# Tuning a minibinder against an ABM domain-containing protein

The surface this binder covers, on a bacterial ABM domain-containing protein, is made of two helical stretches and their neighbouring loops. It mixes aliphatic and aromatic side chains with polar and charged ones.

The target sequence: MVPFARHRNACNRFAIEPQSPDDKLGLSARSKGDPVHAVLITFQSSVGLDQLDEPFAAYARGLRDVPGLVSKTWIRDQATFGGFHLFVGRAEADSYLSSQMVADLTANRAFSDFEIRHFEVLERQSL

The starting minibinder, 63 residues long: MTPEEVFEFAKERGVIENMPPYFSQSDFIEWIREELGDVDEEVIKEAYNLLMDAYIEYVHANN

The predicted pose of the binder on its target:
């Protein structure tokens, strides 16, 4: 018998595919007719990633307490920074956008040219 | 206190060179109120702006 029990990077956490957005943060069931909502936030930064690493890590820790936030993918292109956010619904996204966390972000003079765009998630096509 | 006085207080304590703990405006306001007491919030916000501008200049001058 050829041994095929091959462990790979056996518990590679990043290799665990995200479940549906409803599986996160203890959300066991998604209400019918409640579309998952996405928000893209981008801005320019006058300081680079070396200066932002610690502040962004602290910001990311605070995101754990944001109600209805399913995920945030942090993104960068040169001086443009931001994130693509998934929320359980539009109301939760709007609550976050009105929060002190976002107010602190927009109040920072290192950052400018904020753009905030709302999207409905096309769940059937999404991974 | 004036925004300039709050700015000088923070500068004397190395905030410009060590901005990350104070990077968010809310964290800076909390720190100033603990250190200096009841300072008007708009005064603290203006000082924060001055400090962030100085920090940006510091980073650019040292990179």

The binder meets this surface with a loop, the beginning of its second helix and one face of its third. Each design below alters the binder and is compared with the reference, meaning the best design so far. All structures and outcomes here are computed rather than measured, with each change judged by how a model rates the predicted interface.

1. What does F23N do to the binder's loop? F23 rests against the target's L52, P55, N108 and F111 and makes a backbone hydrogen bond to N108. The design comes out behind in the prediction. The binder shifts, and N23 only grazes the target's F4 and A5. A small polar amide probably cannot replace a ring on this largely nonpolar patch.

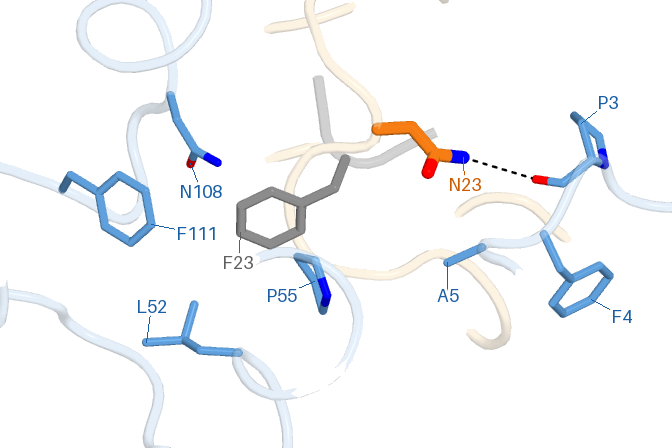
F23N, with the old side chain in gray, the new one in orange, and target residues including F4, A5, L52, P55 and F111 in blue. These views use one predicted model apiece and draw its polar contacts as dashes; the discussion ignores those that don't recur across predictions.

2. How does F23Y/I56T fare? It adds a hydroxyl to that same ring and replaces I56, which lies against the target's A110 from the third helix. Predicted affinity is far lower, and the model finds no reliable placement for the binder. Both changes add polarity at nonpolar contacts, but this design cannot separate their effects.

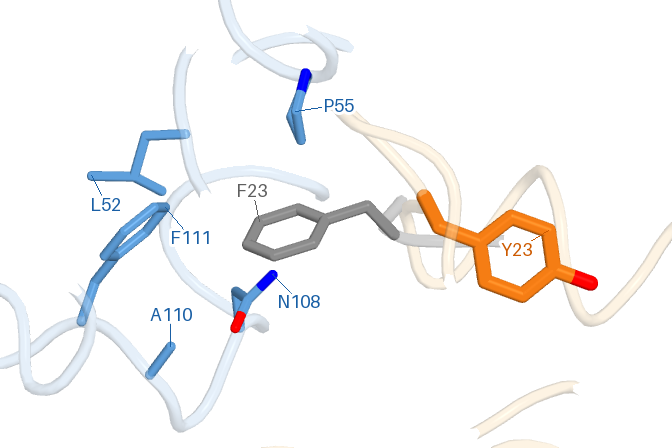
F23Y laid onto the reference pose, with target residues L52, P55, N108, A110 and F111.

3. What happens with D53E, which lengthens the third-helix acid that forms a salt bridge with the target's R109? The design comes out far behind in the prediction, with no dependable pose. Since the charge is unchanged, the pairing seems to depend on the reach and geometry of aspartate.

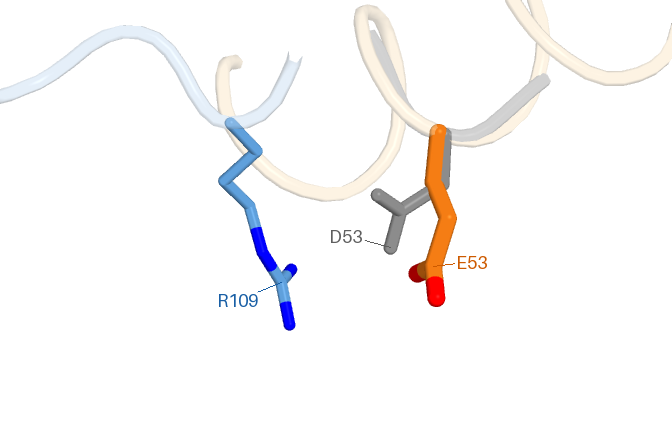
D53E laid onto the reference pose beside the target's R109.

4. What about P20A, at a loop proline that touches the target's E54? Predicted affinity is higher, and this design becomes the reference. A20 keeps the E54 contact and also meets the target's P55. Removing proline's constraint on the backbone may let the loop settle more comfortably against the target helix.

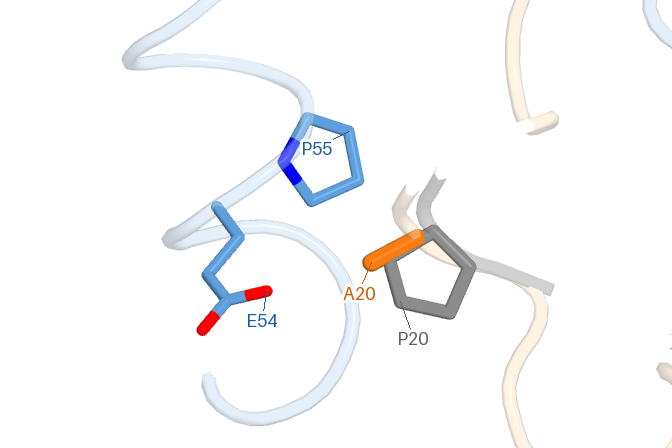
P20A with target residues E54 and P55.

5. What does F23Y do by itself, where phenylalanine contacts the target's L52, P55, N108 and F111? It comes out behind in the prediction. Y23 keeps most of these contacts, including the backbone hydrogen bond, but stops packing against N108, and the binder's Y48 loses its hydrogen bond to that residue. Accommodating the hydroxyl probably disturbs the fit around N108.

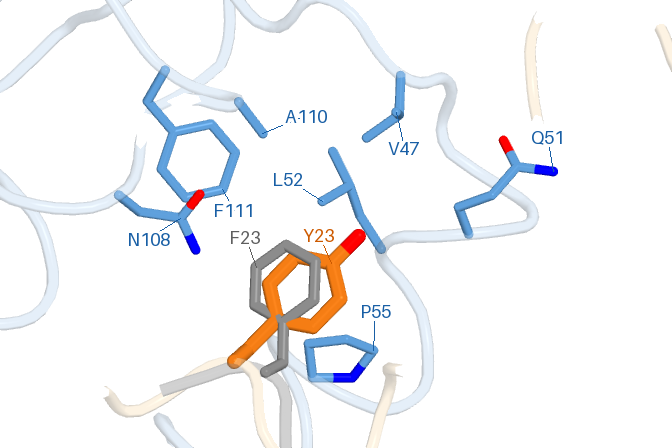
F23Y among target residues including L52, P55, N108 and F111.

6. And I56T by itself, at the isoleucine that leans on the target's A110? Predicted affinity is much lower, and the binder cannot be placed with confidence. Threonine is shorter and more polar, so it is likely a poor partner for alanine's methyl group. This change could be enough to explain design 2, although the reference differed there.

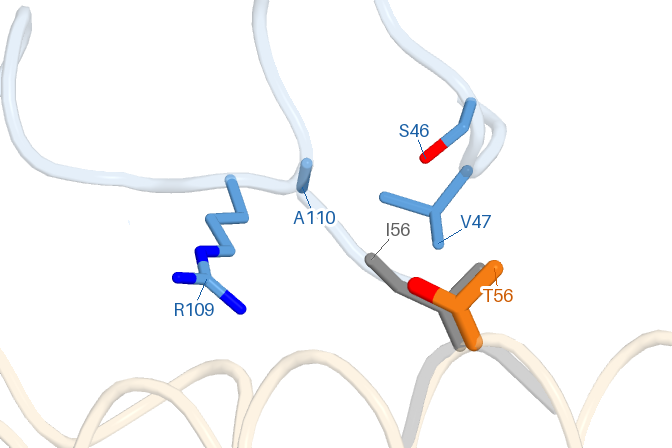
I56T laid onto the reference pose, with target residues S46, V47, R109 and A110.

7. Where does F23Q/S26T lead? F23 occupies the target patch around L52 and F111, while S26, in the second helix, hydrogen bonds to the target's D104. The design falls far behind in the prediction. T26 keeps that bond, but the binder moves and Q23 lies against the target's V2 and F4. As in design 1, losing the ring is a plausible cause, though T26 may contribute.

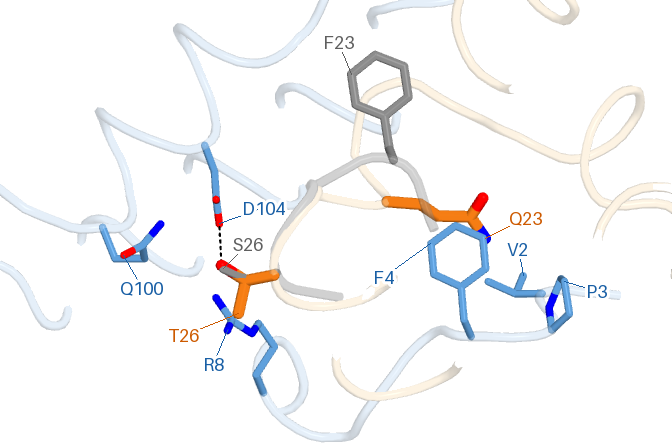
F23Q/S26T with the old binder laid onto the new pose, near target residues including V2, F4, Q100 and D104.

8. What comes of Q25R, at a second-helix glutamine that only brushes the target's D104 and A107? It comes out ahead in the prediction and joins P20A in the reference. R25 lies against D104 and forms a salt bridge with it. That charge pairing apparently outweighs the loss of the binder's F23 backbone bond to N108 and its S24 contact with D104.

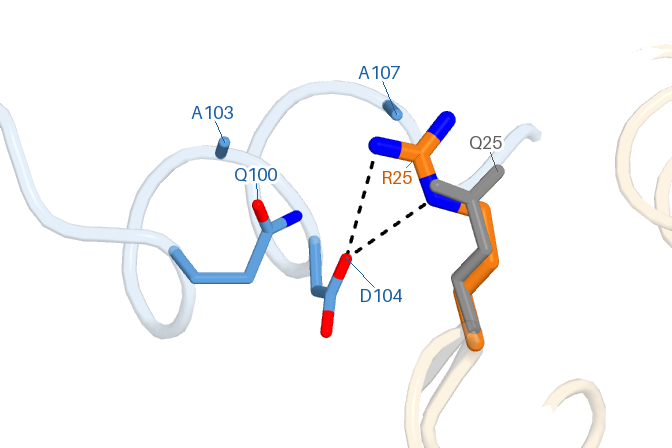
Q25R with the old binder laid onto the new pose, beside target residues Q100, A103, D104 and A107.

9. How does the loop respond to A20R/P21K? A20 touches the target's E54 and P55, whereas P21 has no consistent partner. Predicted affinity is lower. R20 reaches the target's D50 backbone and Q51 and forms a salt bridge with the target's own D53, while K21 stays unengaged. The binder's F23 and Y48 lose contacts with the target's N108, which may cost more than the arginine gains.

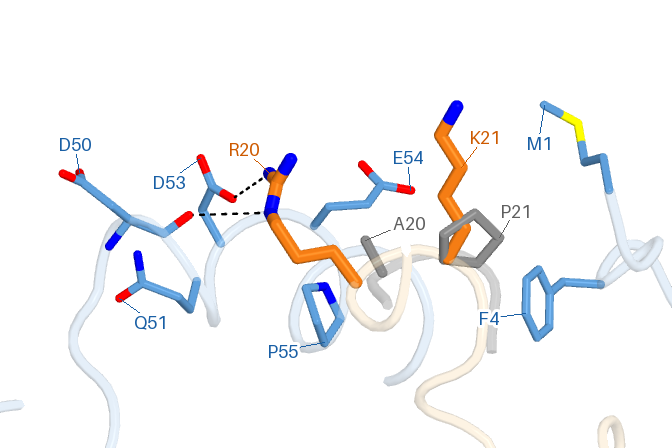
A20R/P21K with target residues including D50, Q51, D53, E54 and P55.

10. What is the effect of D27K/D53E? The binder's D27, in the second helix, makes no lasting target contact, and its D53 pairs with the target's R109. The design lands far behind in the prediction, without a trustworthy pose. D53E did the same alone, so it is the likelier cause, and reversing the charge at position 27 does not rescue it.

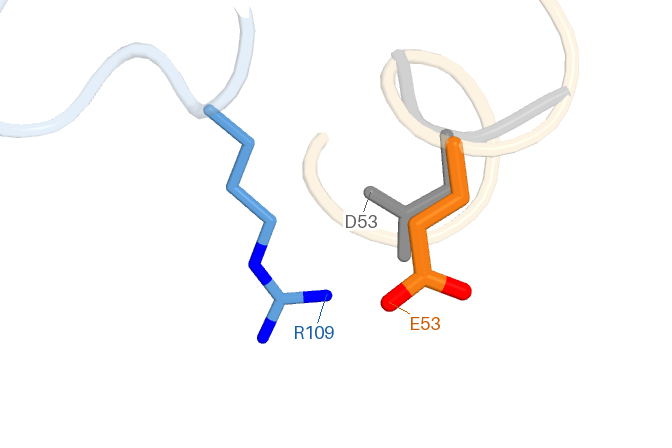
D53E from this pair, laid onto the reference pose with the target's R109.

11. What does H60Y do near the end of the third helix, where histidine hydrogen bonds to the backbone of the target's S46? Predicted affinity is far lower. Y60 finds no stable contact with the target. Tyrosine is longer and lacks histidine's ring nitrogens, so it probably cannot present a bonding group in the same place.

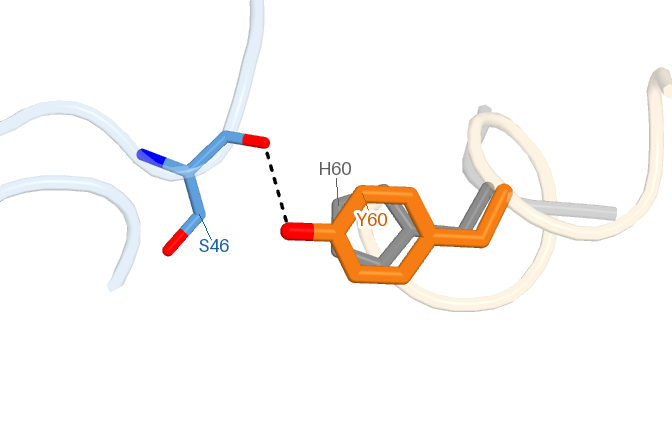
H60Y beside the target's S46.

12. How does S24W/M52I compare? In the loop, S24 barely reaches the target's D104, and in the third helix M52 touches the target's N108 and A110. The design comes out ahead in the prediction, and both changes enter the reference. W24 nestles against the target's P55, F56, Y59, D104, L105 and F111 and hydrogen bonds to the P55 backbone, while I52 meets N108 and R109. The binder's F23 regains its backbone bond to N108, and R25 trades its salt bridge for contact with the target's A107. Tryptophan filling a mostly hydrophobic site is an attractive explanation, but I52 may share the credit.

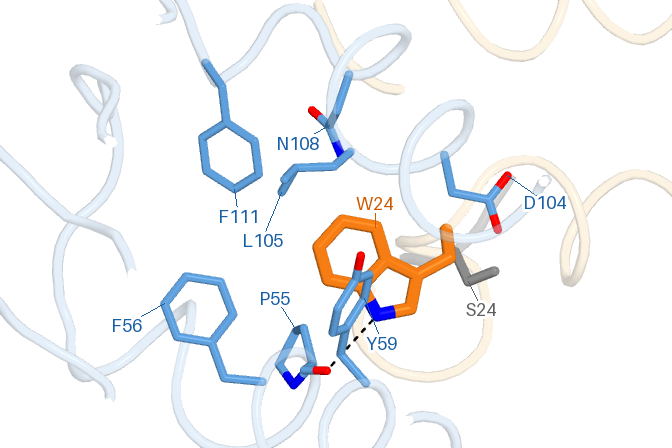
S24W among target residues P55, F56, Y59, D104, L105, N108 and F111.

13. What follows from W24D/R25Q? It puts an acid in place of the tryptophan that spans both target helices, and restores glutamine where R25 touches the target's A107. Predicted affinity is much lower, and no convincing pose emerges. Aspartate would give up the ring's packing and bring negative charge near the target's D104, although the effect of R25Q cannot be separated out.

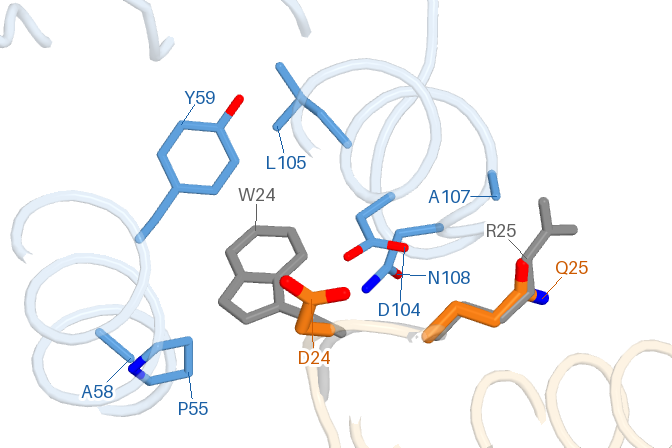
W24D/R25Q laid onto the reference pose, with target residues including P55, Y59, D104 and A107.

14. What if D53A trims away the binder carboxylate that pairs with the target's R109? The design comes out far behind in the prediction, and its placement is uncertain. Alanine cannot form the salt bridge. Taken with D53E, this suggests that the position needs both the negative charge and aspartate's particular length.

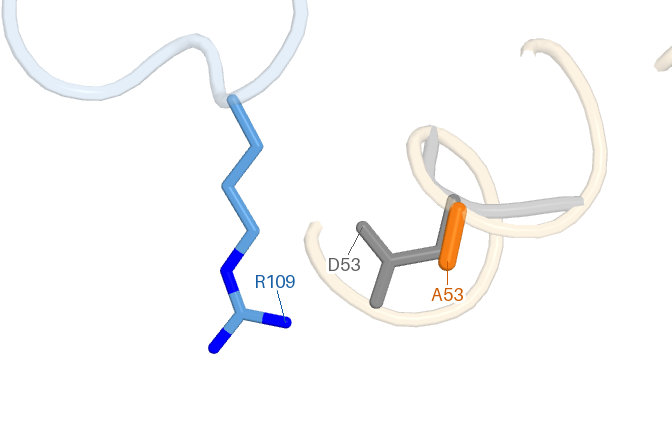
D53A laid onto the reference pose next to the target's R109.

15. How does the third helix take D53E/Y55R? The binder's D53 pairs with the target's R109, and Y55 rests on the target's Q51. Predicted affinity is again far lower, with no reliable pose to inspect. Every design so far carrying D53E has behaved this way, so the result says little about Y55R itself.

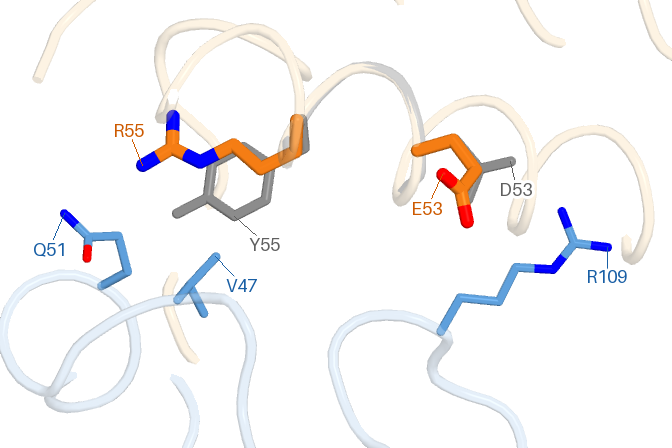
D53E/Y55R laid onto the reference pose, with target residues V47, Q51 and R109.

16. What about A20E/I56L, where A20 meets the target's E54 and P55, and I56 meets its A110? This design ends up far behind in the prediction. E20 only skims P55, L56 touches the target's R109 and A110, and the binder's Y55 loses contact with the target's Q51. Repulsion between E20 and E54 could be responsible, as could leucine's different branching.

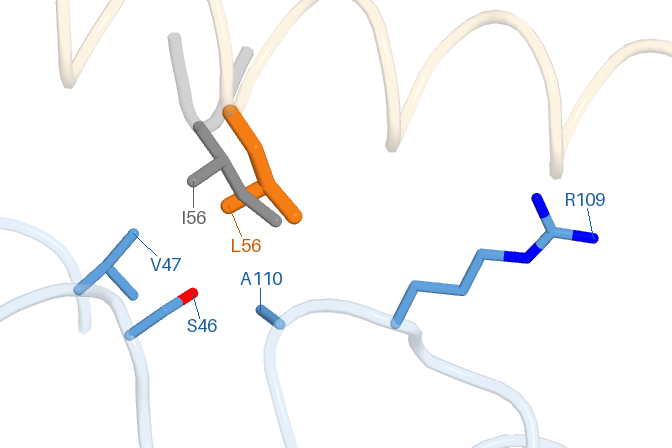
I56L with target residues S46, V47, R109 and A110.

17. What does W24K do at the site lined by the target's P55, F56, Y59, D104, L105 and F111? Predicted affinity is far lower. The binder shifts, and K24 touches only D104. A flexible, charged chain seems unable to replace the broad indole ring and its hydrogen bond. As a single change, this supports an important role for W24 itself.

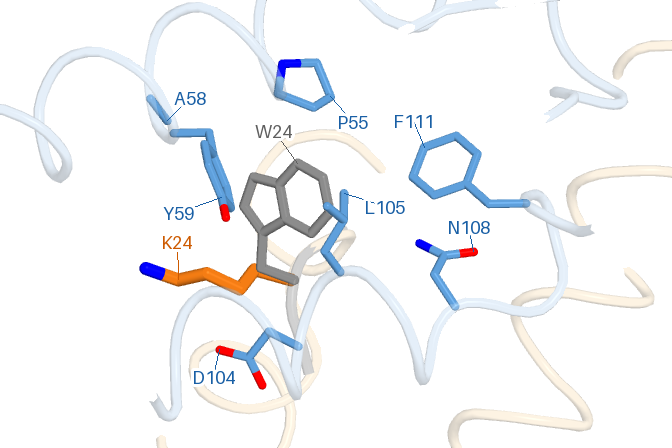
W24K among target residues including P55, Y59, D104, L105 and F111.

The best design overall is design 12, which carries P20A/S24W/Q25R/M52I and comes out far ahead of the starting binder in the prediction, with a confidently modelled interface.

Its sequence: MTPEEVFEFAKERGVIENMAPYFWRSDFIEWIREELGDVDEEVIKEAYNLLIDAYIEYVHANN

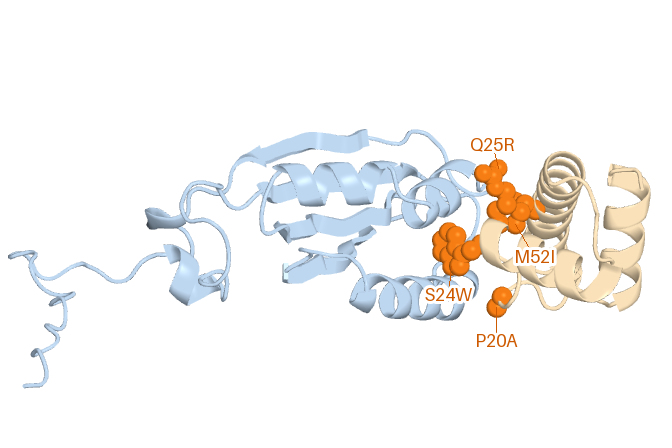
The whole final complex, with the target in pale blue, the binder in pale orange and the side chains that differ from the start as orange spheres.

So what does this target want from a binder? The predictions favor neighbouring aromatic residues in the binder's loop: phenylalanine at 23 against the target's L52, P55, N108 and F111, and tryptophan at 24 reaching the target's F56, Y59 and L105 while bonding to the P55 backbone. Alanine is preferred to proline at 20. Arginine at 25 helps when introduced, although its salt bridge is absent from the final model.

Along the third helix, they favor aspartate at 53 for the target's R109, isoleucine at 56 for its A110, and histidine at 60 for its S46 backbone. Isoleucine fits at 52 but is never tested alone. The final model also keeps hydrogen bonds from the binder's S26 and Y48 to the target's D104 and N108, respectively.

The changes to avoid, by these predictions, are polar replacements at 23 or 56, charged residues at 24 and possibly at 20, and loss of the acid at 53. Even seemingly mild swaps deserve caution, since F23Y, D53E and H60Y each lower predicted affinity on their own.